Nanobody variants against a zinc finger CGNR domain-containing protein

The target is a zinc finger CGNR domain-containing protein from Alphaproteobacteria.

Target sequence: MSLPPPLAPPGIVVPAPRDDLCLDFANTRYWRGSDPATETLNAPADLIDWAASAGADPMLTAALRRRWEEDPEGAVRAFERTVREREAIYGVFAALAAGGGPAEDDLEALNVALARAPARGRLAARDGRFAWQIAAPLALETILAPIFWSAGDLLTGTRLGRVRQCANPQCRWLFLDDSKSANRRWCAMSQCGNRAKAHRHYMRRKQQAEDRNEQTATDPL

Starting nanobody, numbered sequentially along the chain: QVQLQESGGGLVQAGGSLRLSCTTSGFTISRYAMSWFRQAPGEEREFVGLIGAWGTPSRYADSVKGRFTISRDNAKNTFYLQMNSLKTEDTAVYYCARKKKGSTGYGEEDYDPWGQGTQVTVSS

Predicted starting complex, target first:
């Protein structure tokens, strides 16, 4: 009989996610009423950077960087799958914010992602709080787990009816309405304006890149 | 077979009230968002209001806010449009429609199926 592989370093625990973490992930593509929208996840490194900024364990993000440097084609495949999972999350909550139900394909994609995430089967106490202990963690699946847990918890929780999509038809940002009246239709006006400015810069940079590629593609030998 | 049938239309004086019903069959109405639309002659169909399935607040067109209320009775597979303080510009054929799963808009393309419509006429 062989020994099991070593567990990840001691202290690999994952706190319960905040309700709206999955919405932050969905919003990594924003200004969605425009064609194209602004995309902030353009390469595998962008996903790792975003996960770090969202609170992912630094040991896991470092391990994932090393693995993806050693296997760039695997990194691209995993990254593209993760972007599709983001779009499924967006589709689920945008449909619910519009008062309807999710498309079956979007809900199924979320179910597949949840099945890939580590199970929340073991608790650990850390720093006066309880958290989920992950046996034999795979770096990407453990980094992404809080996102999918957040989506499942939001869908099964009592605050689902507070999920909103910004009524600005260009913005379409998903947010959780914690206001007393529970009837917000717009995100925040200053944030909406900041995203409009950011989108204009994104479109300018995208056009410049397309101009360079067209010149290269059409130049004679 | 999914079916929607409107009823309760008719002639009413301005300032009056009318209640439309949308009787449904072939699905559980509590699991779907449902909307009322209206169409005046020569106009496109106009969104009137929506009642959501998942705790989402009801929504109404600005032209009817405070005067119209959508409700549902899940036991009867029926939802309703209560129209108060009616105006002549409310004259139209009124349609109920079921919102498509996955749709995010409030246009005609976001709904299937549709009822056949009921005429509401508001006289001055």
């Amino acid at each position: 009989m062989s020994l099991p592989p070593p567990l990840a370093p001691p202290g690999i625990v994952v706190p319960a996610p905040r309700d709206d973490l999955c919405l932050d992930f969905a919003n990594t593509r924003y200004w969605r009423g425009s064609d194209p929208a602004t995309e902030t996840l353009n390469a595998p490194a962008d996903l790792i950077d975003w996960a770090a900024s969202a609170g992912a364990d630094p040991m896991l993000t470092a391990a994932l960087r090393r693995r993806w440097e050693e296997d760039p084609e695997g990194a691209v495949r995993a990254f593209e799958r993760t972007v599709r999972e983001r779009e499924a999350i967006y589709g689920v909550f945008a449909a619910l914010a519009a008062g309807g139900g999710p498309a079956e394909d979007d809900l199924e994609a979320l179910n597949v992602a949840l099945a890939r995430a580590p199970a929340r089967g073991r608790l650990a106490a850390r720093d006066g709080r309880f958290a989920w202990q992950i046996a034999a963690p795979l770096a990407l699946e453990t980094i992404l787990a809080p996102i999918f847990w957040s989506a499942g918890d939001l869908l099964t929780g009592t605050r689902l009816g507070r999920v909103r999509q910004c009524a600005n038809p260009q913005c379409r940002w998903l947010f959780l309405d914690d206001s007393k009246s529970a009837n917000r239709r717009w995100c925040a006006m200053s944030q909406c304006g900041n995203r409009a400015k950011a989108h204009r810069h994104y479109m300018r940079r995208k056009q410049q890149a397309e101009d360079r590629n067209e010149q290269t593609a059409t130049d004679p030998l | 077979q999914v079916q929607l049938q409107e009823s309760g239309g008719g002639l009413v004086q301005a300032g009056g009230s009318l209640r439309l019903s949308c009787t449904t069959s072939g699905f559980t109405i509590s699991r779907y968002a449902m909307s009322w639309f209206r169409q005046a002659p020569g106009e496109e169909r106009e969104f009137v209001g929506l009642i959501g399935a998942w705790g989402t607040p009801s929504r109404y067109a600005d032209s009817v806010k405070g005067r119209f209320t959508i409700s549902r009775d899940n036991a009867k597979n029926t939802f309703y449009l209560q129209m108060n303080s009616l105006k002549t510009e409310d004259t139209a054929v009124y349609y109920c429609a079921r919102k498509k799963k996955g749709s995010t808009g409030y246009g005609e393309e976001d709904y299937d199926p549709w009822g056949q419509g009921t005429q509401v006429t508001v006289s001055s």

All structures and binding effects described here come from computation rather than measurement.

The first design, Ala33→Gly in the binder's CDR1, scores above the starting nanobody and becomes the incumbent, the best design so far and the basis for the next replacement. Ala33 only grazes target Gly99 and Gly100, whereas Gly33 forms a backbone-to-backbone hydrogen bond with Gly99. Removing the methyl group probably lets the main chain approach this target loop, whose glycines leave its backbone exposed.

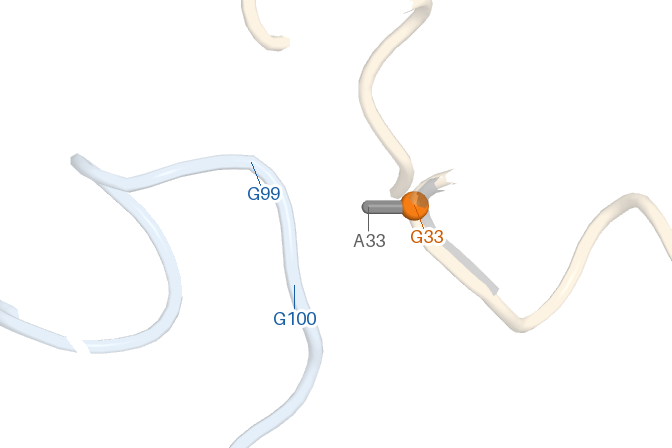
Ala33→Gly, with the old side chain in gray, the new residue in orange and target Gly99 and Gly100 in blue. In every panel, a dashed line is a polar contact in that particular model; a bond that most other predictions lack is treated as absent in the text.

Gly33→Tyr scores far below the incumbent. Where glycine bonds to the backbone of target Gly99, the tyrosine variant cannot be placed reliably on the target. There are thus no new contacts to interpret, but an aromatic ring is plausibly too bulky for a site where glycine outdoes even alanine.

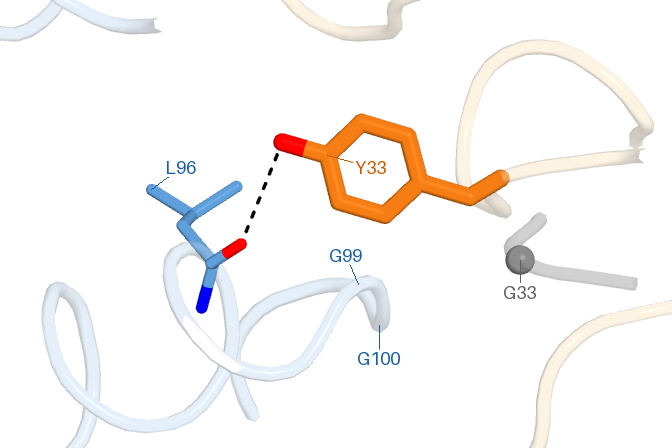
Gly33→Tyr beside target Leu96, Gly99 and Gly100.

With Thr104→Tyr in CDR3, the design scores below the incumbent. Thr104 rests against Ala94 in a target helix, and tyrosine keeps that contact while also reaching target Tyr90. The added contact does not explain the decline, although the compact threonine may simply fit the helix surface better.

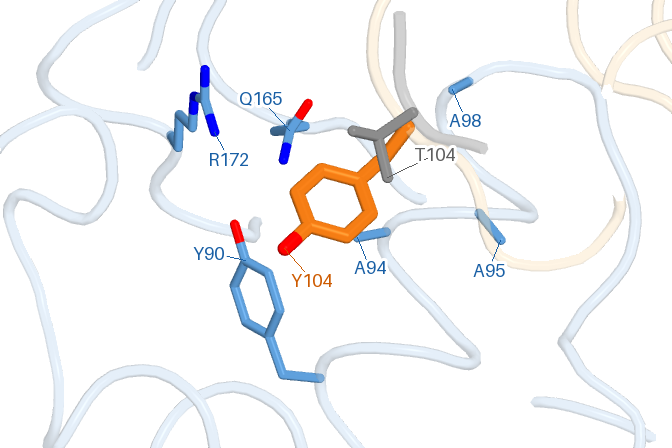
Thr104→Tyr with nearby target residues, including Tyr90, Ala94 and Arg172.

The CDR2 replacement Trp54→Ile scores below the incumbent. Tryptophan lies against target Leu96, while isoleucine makes only glancing contact with target Leu160. Binder Thr56 picks up contact with Leu96, but the hydrogen bond from binder Gly33 to target Gly99 disappears. The broad indole ring seems to cover this hydrophobic patch in a way that a shorter, branched side chain cannot.

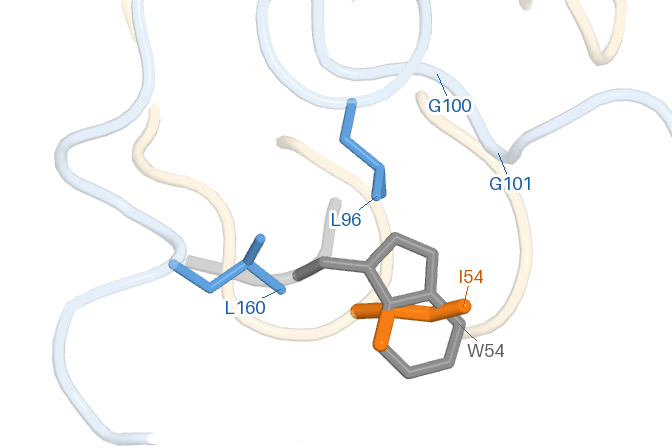
Trp54→Ile among target Leu96, Gly100, Gly101 and Leu160.

Gly52→His, also in CDR2, gives a design that scores far below the incumbent. Gly52 sits just within reach of target Gly99, and with histidine there the prediction yields no dependable binding arrangement. A residue with little direct contact can still matter: glycine may leave room for the target loop or allow a CDR2 shape that histidine disfavors.

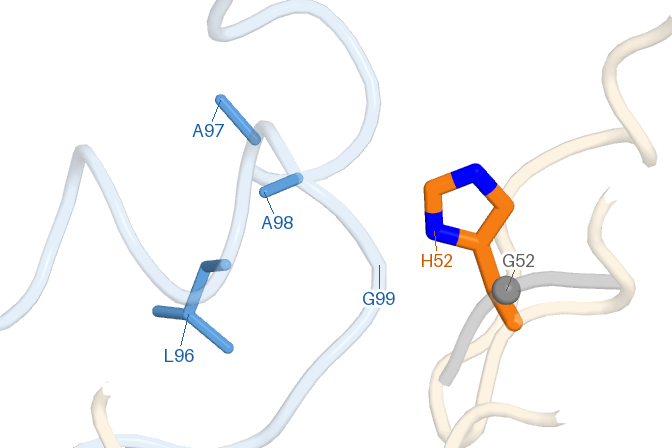
Gly52→His next to target Leu96, Ala97, Ala98 and Gly99.

Tyr32→Ser in CDR1 scores about level with the incumbent and is not carried forward. Tyr32 only brushes target Gly99, and serine has no persistent contact, which suggests that the ring contributes little. The bond between binder Gly33 and target Gly99 is also lost without evident cost, so the advantage of Gly33 may owe more to its small size than to that bond.

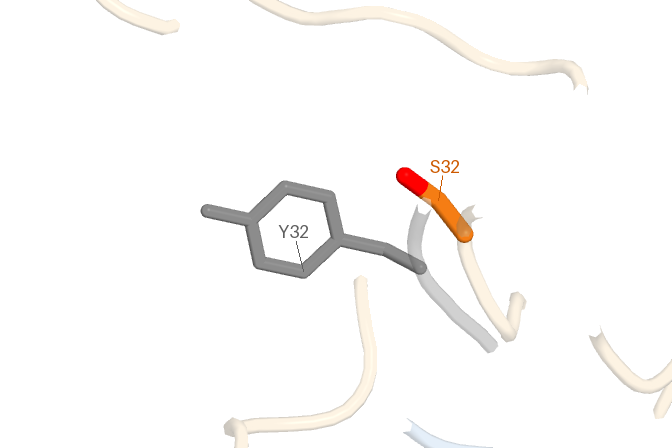
Tyr32→Ser, with no target residue close enough to be drawn.

The design carrying Gly102→Leu in CDR3 scores far below the incumbent. Binder Gly102 makes a main-chain hydrogen bond with the backbone of target Gly101, while the leucine variant has no credible modelled complex. Such a bond needs the two chains to lie close together, and a leucine side chain probably obstructs that approach or restricts the bend of CDR3.

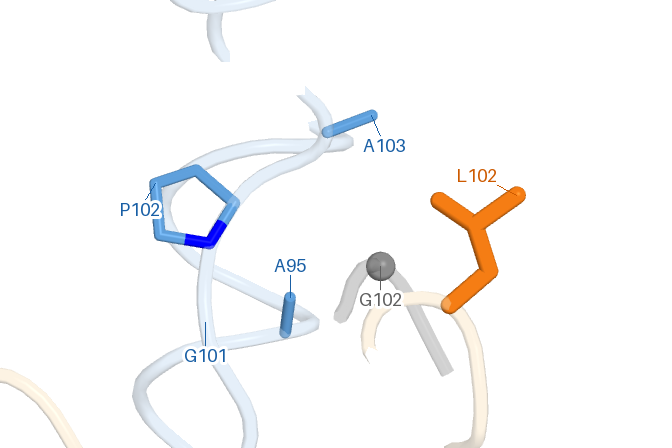
Gly102→Leu with target Ala95, Gly101, Pro102 and Ala103.

Lys99→Arg in CDR3 scores far below the incumbent. Lysine lies along target Ala98, and arginine retains this contact and adds a hydrogen bond to the Ala98 backbone. These contacts do not account for so large a drop. Since the positive charge is preserved, the broader, flat guanidinium group may be harder to accommodate than the slender end of lysine.

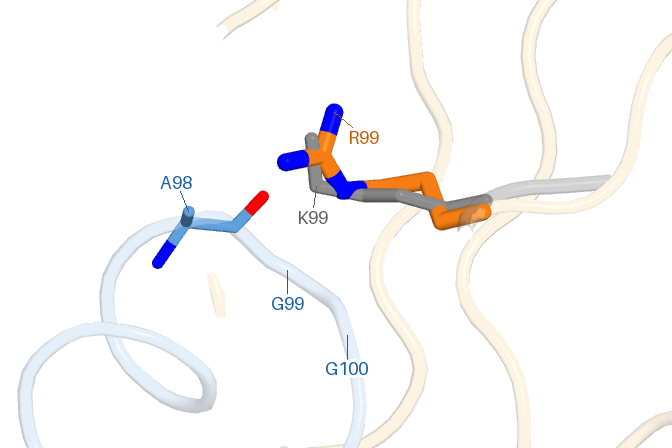
Lys99→Arg beside target Ala98, Gly99 and Gly100.

Lys101→Leu, further along CDR3, scores above the incumbent and takes its place. Binder Lys101 touches target Gly101 and forms a salt bridge with target Glu104. Leucine gives up the salt bridge and nestles against both residues, while the hydrogen bond from binder Gly33 to target Gly99 drops out. Close nonpolar contact appears to be worth more here than the charge pair, perhaps because the cost of stripping water from charged groups offsets much of their attraction.

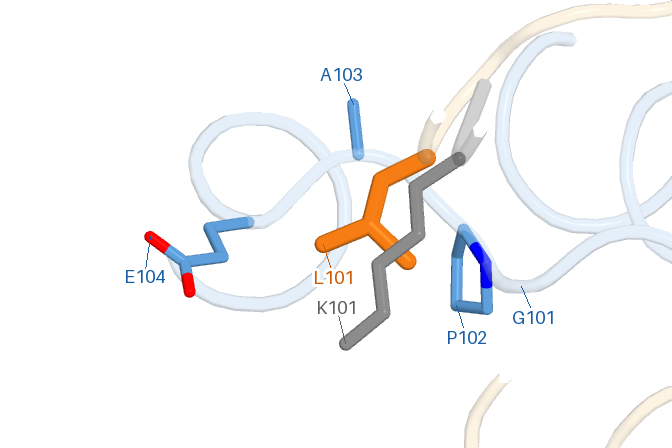
Lys101→Leu alongside target Gly101, Pro102, Ala103 and Glu104.

Made again, now on the Ala33→Gly + Lys101→Leu incumbent, Lys99→Arg scores far below it. In this background lysine fits against target Ala98, Gly99 and Gly100, whereas arginine only skims them, and binder Arg59 gains contact with Ala98. Arginine fares badly in both backgrounds despite different modelled contacts, which suggests that the shape of lysine matters and that positive charge alone is insufficient.

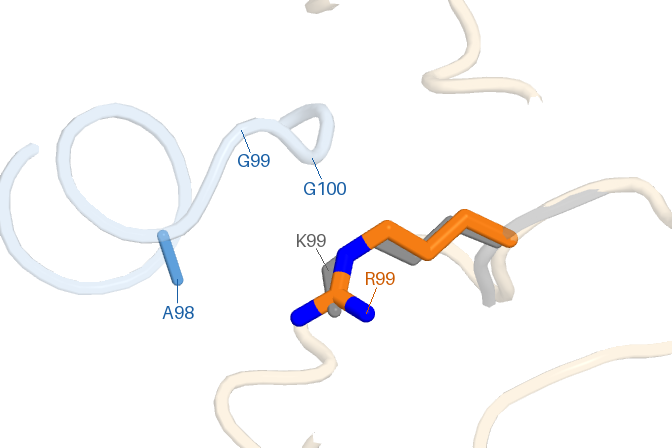
Lys99→Arg in the Leu101 background, with target Ala98, Gly99 and Gly100.

Ala53→Ser in CDR2 scores far below the incumbent. Alanine forms a backbone-to-backbone hydrogen bond with target Gly99 and sits snugly against target Gly100. Serine keeps the first interaction but exchanges the second for a hydrogen bond to the Gly100 backbone, and binder Leu101 loses its contact with target Glu104. The added hydroxyl may disturb a close fit around the loop, at a cost that the new bond does not repay.

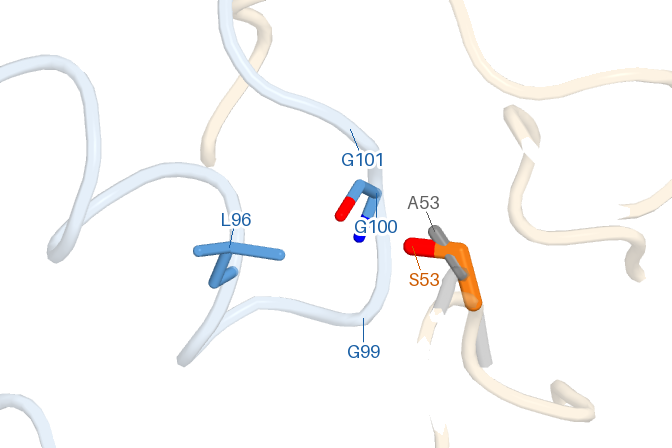
Ala53→Ser near target Leu96, Gly99, Gly100 and Gly101.

With Leu101→Tyr, the design scores below the incumbent. Tyrosine still meets target Gly101 but contacts Pro102 in place of Glu104. CDR2 contacts change as well: binder Thr56 gains a hydrogen bond to the backbone of target Leu96 and contact with target Gly99, and binder Pro57 shifts from target Gly161 to Arg164. Binder Leu50 and Ala53 lose their packing against target Gly99 and Gly100, respectively. The larger ring may therefore reseat the nanobody less favorably on the loop.

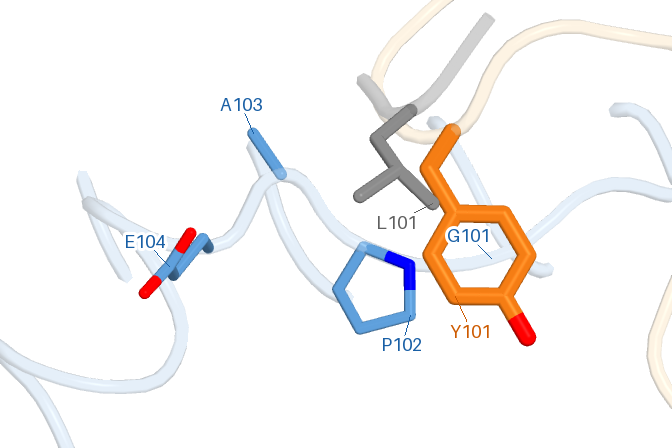
Leu101→Tyr with target Gly101, Pro102, Ala103 and Glu104.

Gly52→His, repeated on the incumbent that carries Leu101, scores far below it. This time a complex is modelled, with histidine pressed against target Gly99, which glycine only lightly touches. The fuller contact brings no benefit, and both histidine designs are consistent with a position that has little room for a side chain.

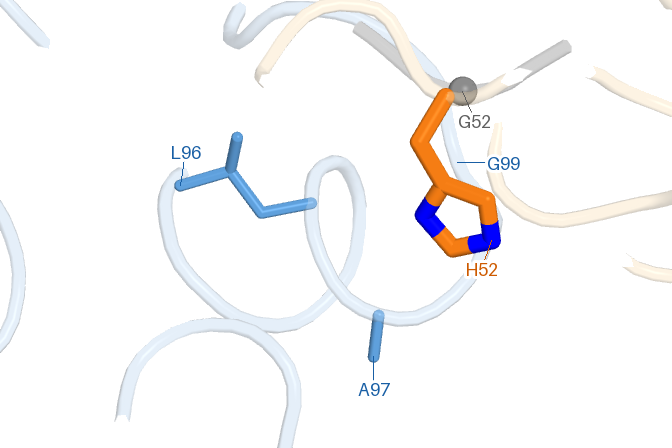
Gly52→His in the Leu101 background, with target Leu96, Ala97 and Gly99.

The CDR3 replacement Tyr106→Phe scores above the incumbent and is carried forward. Tyrosine leans on target Ala98 and hydrogen-bonds to its backbone, while phenylalanine keeps the ring contact without the bond. The ring is probably the useful part, and the hydroxyl may lose more by leaving water than it recovers at the interface.

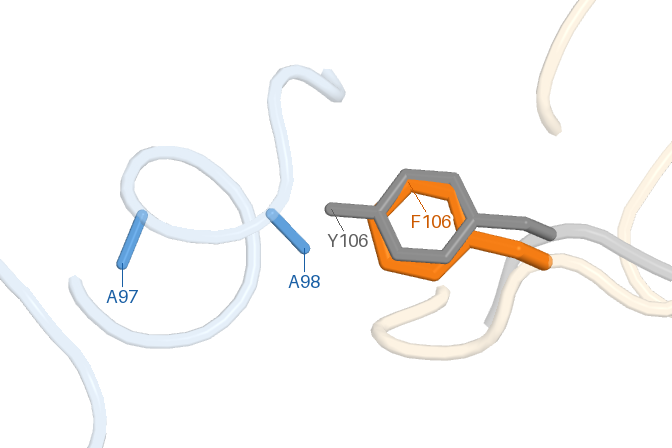
Tyr106→Phe beside target Ala97 and Ala98.

Phe106→Leu scores below the new incumbent. Leucine scarcely reaches target Ala98, against which phenylalanine sits firmly, and a gained contact between binder Lys99 and target Gly99 does not make up the difference. Hydrophobicity alone seems insufficient, and the three residues compared at this position point to a need for the reach and flat face of a nonpolar ring.

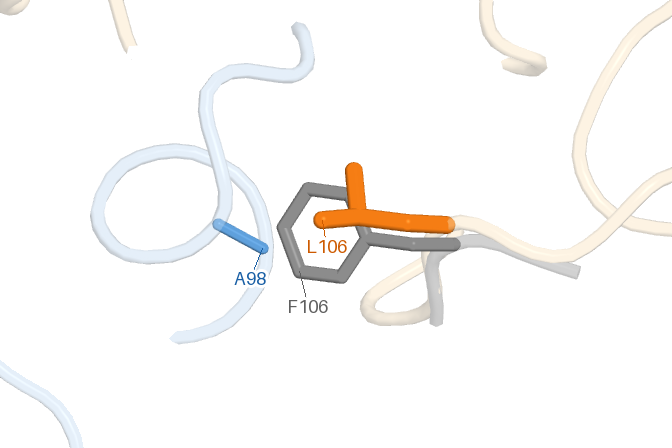
Phe106→Leu with target Ala98.

Trp54→Glu in CDR2 scores far below the incumbent. The tryptophan's contact with target Leu96 disappears, and glutamate finds no lasting partner. Binder Thr56 moves from target Leu160 to Leu96, and binder Ala53 loses contact with target Gly100. A charged carboxylate is likely a poor match for this leucine patch, which would explain why the decline is large here and more moderate with the nonpolar isoleucine.

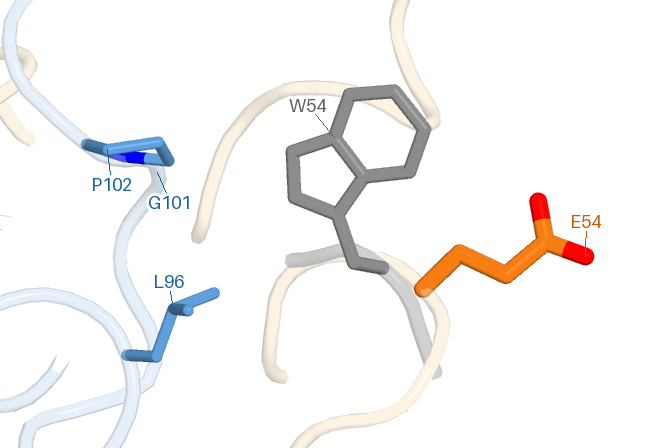
Trp54→Glu near target Leu96, Gly101 and Pro102.

The best design overall is Ala33→Gly + Lys101→Leu + Tyr106→Phe, which scores far above the starting nanobody and has a confidently predicted interface.

Final sequence: QVQLQESGGGLVQAGGSLRLSCTTSGFTISRYGMSWFRQAPGEEREFVGLIGAWGTPSRYADSVKGRFTISRDNAKNTFYLQMNSLKTEDTAVYYCARKKLGSTGFGEEDYDPWGQGTQVTVSS

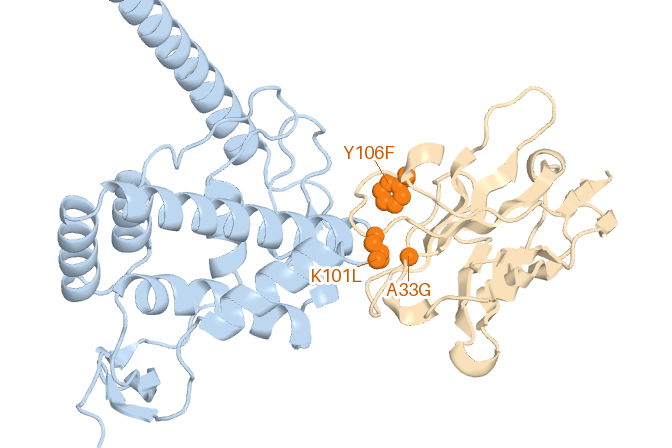
The whole final complex, with the target in pale blue, the binder in pale orange and the side chains that differ from the start as orange spheres.

The predictions favor a binder that fits closely around the target's Gly99–Gly101 loop and the helix end preceding it. Binder Ala53 and Gly102 hold the loop through main-chain hydrogen bonds, and small residues are preferred around it: glycine at binder positions 33, 52 and 102, and alanine at 53. The flanking surfaces favor larger nonpolar groups, with binder Trp54 on target Leu96, binder Phe106 on target Ala98, and binder Leu101 against target Gly101 and Glu104. Lysine is preferred at binder position 99, beside target Ala98 and Gly100, as is threonine at binder position 104, which touches target Ala94 and hydrogen-bonds to target Arg172.

Other modelled contacts, untested by replacement, include a salt bridge from binder Arg31 to target Glu104 and a hydrogen bond from binder Arg59 to the backbone of target Ala97. Binder Leu50, Thr56 and Pro57 rest against target Gly99, Leu160 and Gly161, respectively.

For predicted affinity, the changes to avoid in the binder are bulky residues at the three glycines, tyrosine at 101 or 104, and loss of the aromatic ring at 54 or 106, especially for a negative charge at 54. Serine at 53 and arginine at 99 are strongly disfavored despite looking conservative. On this surface, the predictions generally reward a close fit more than an additional side-chain hydrogen bond.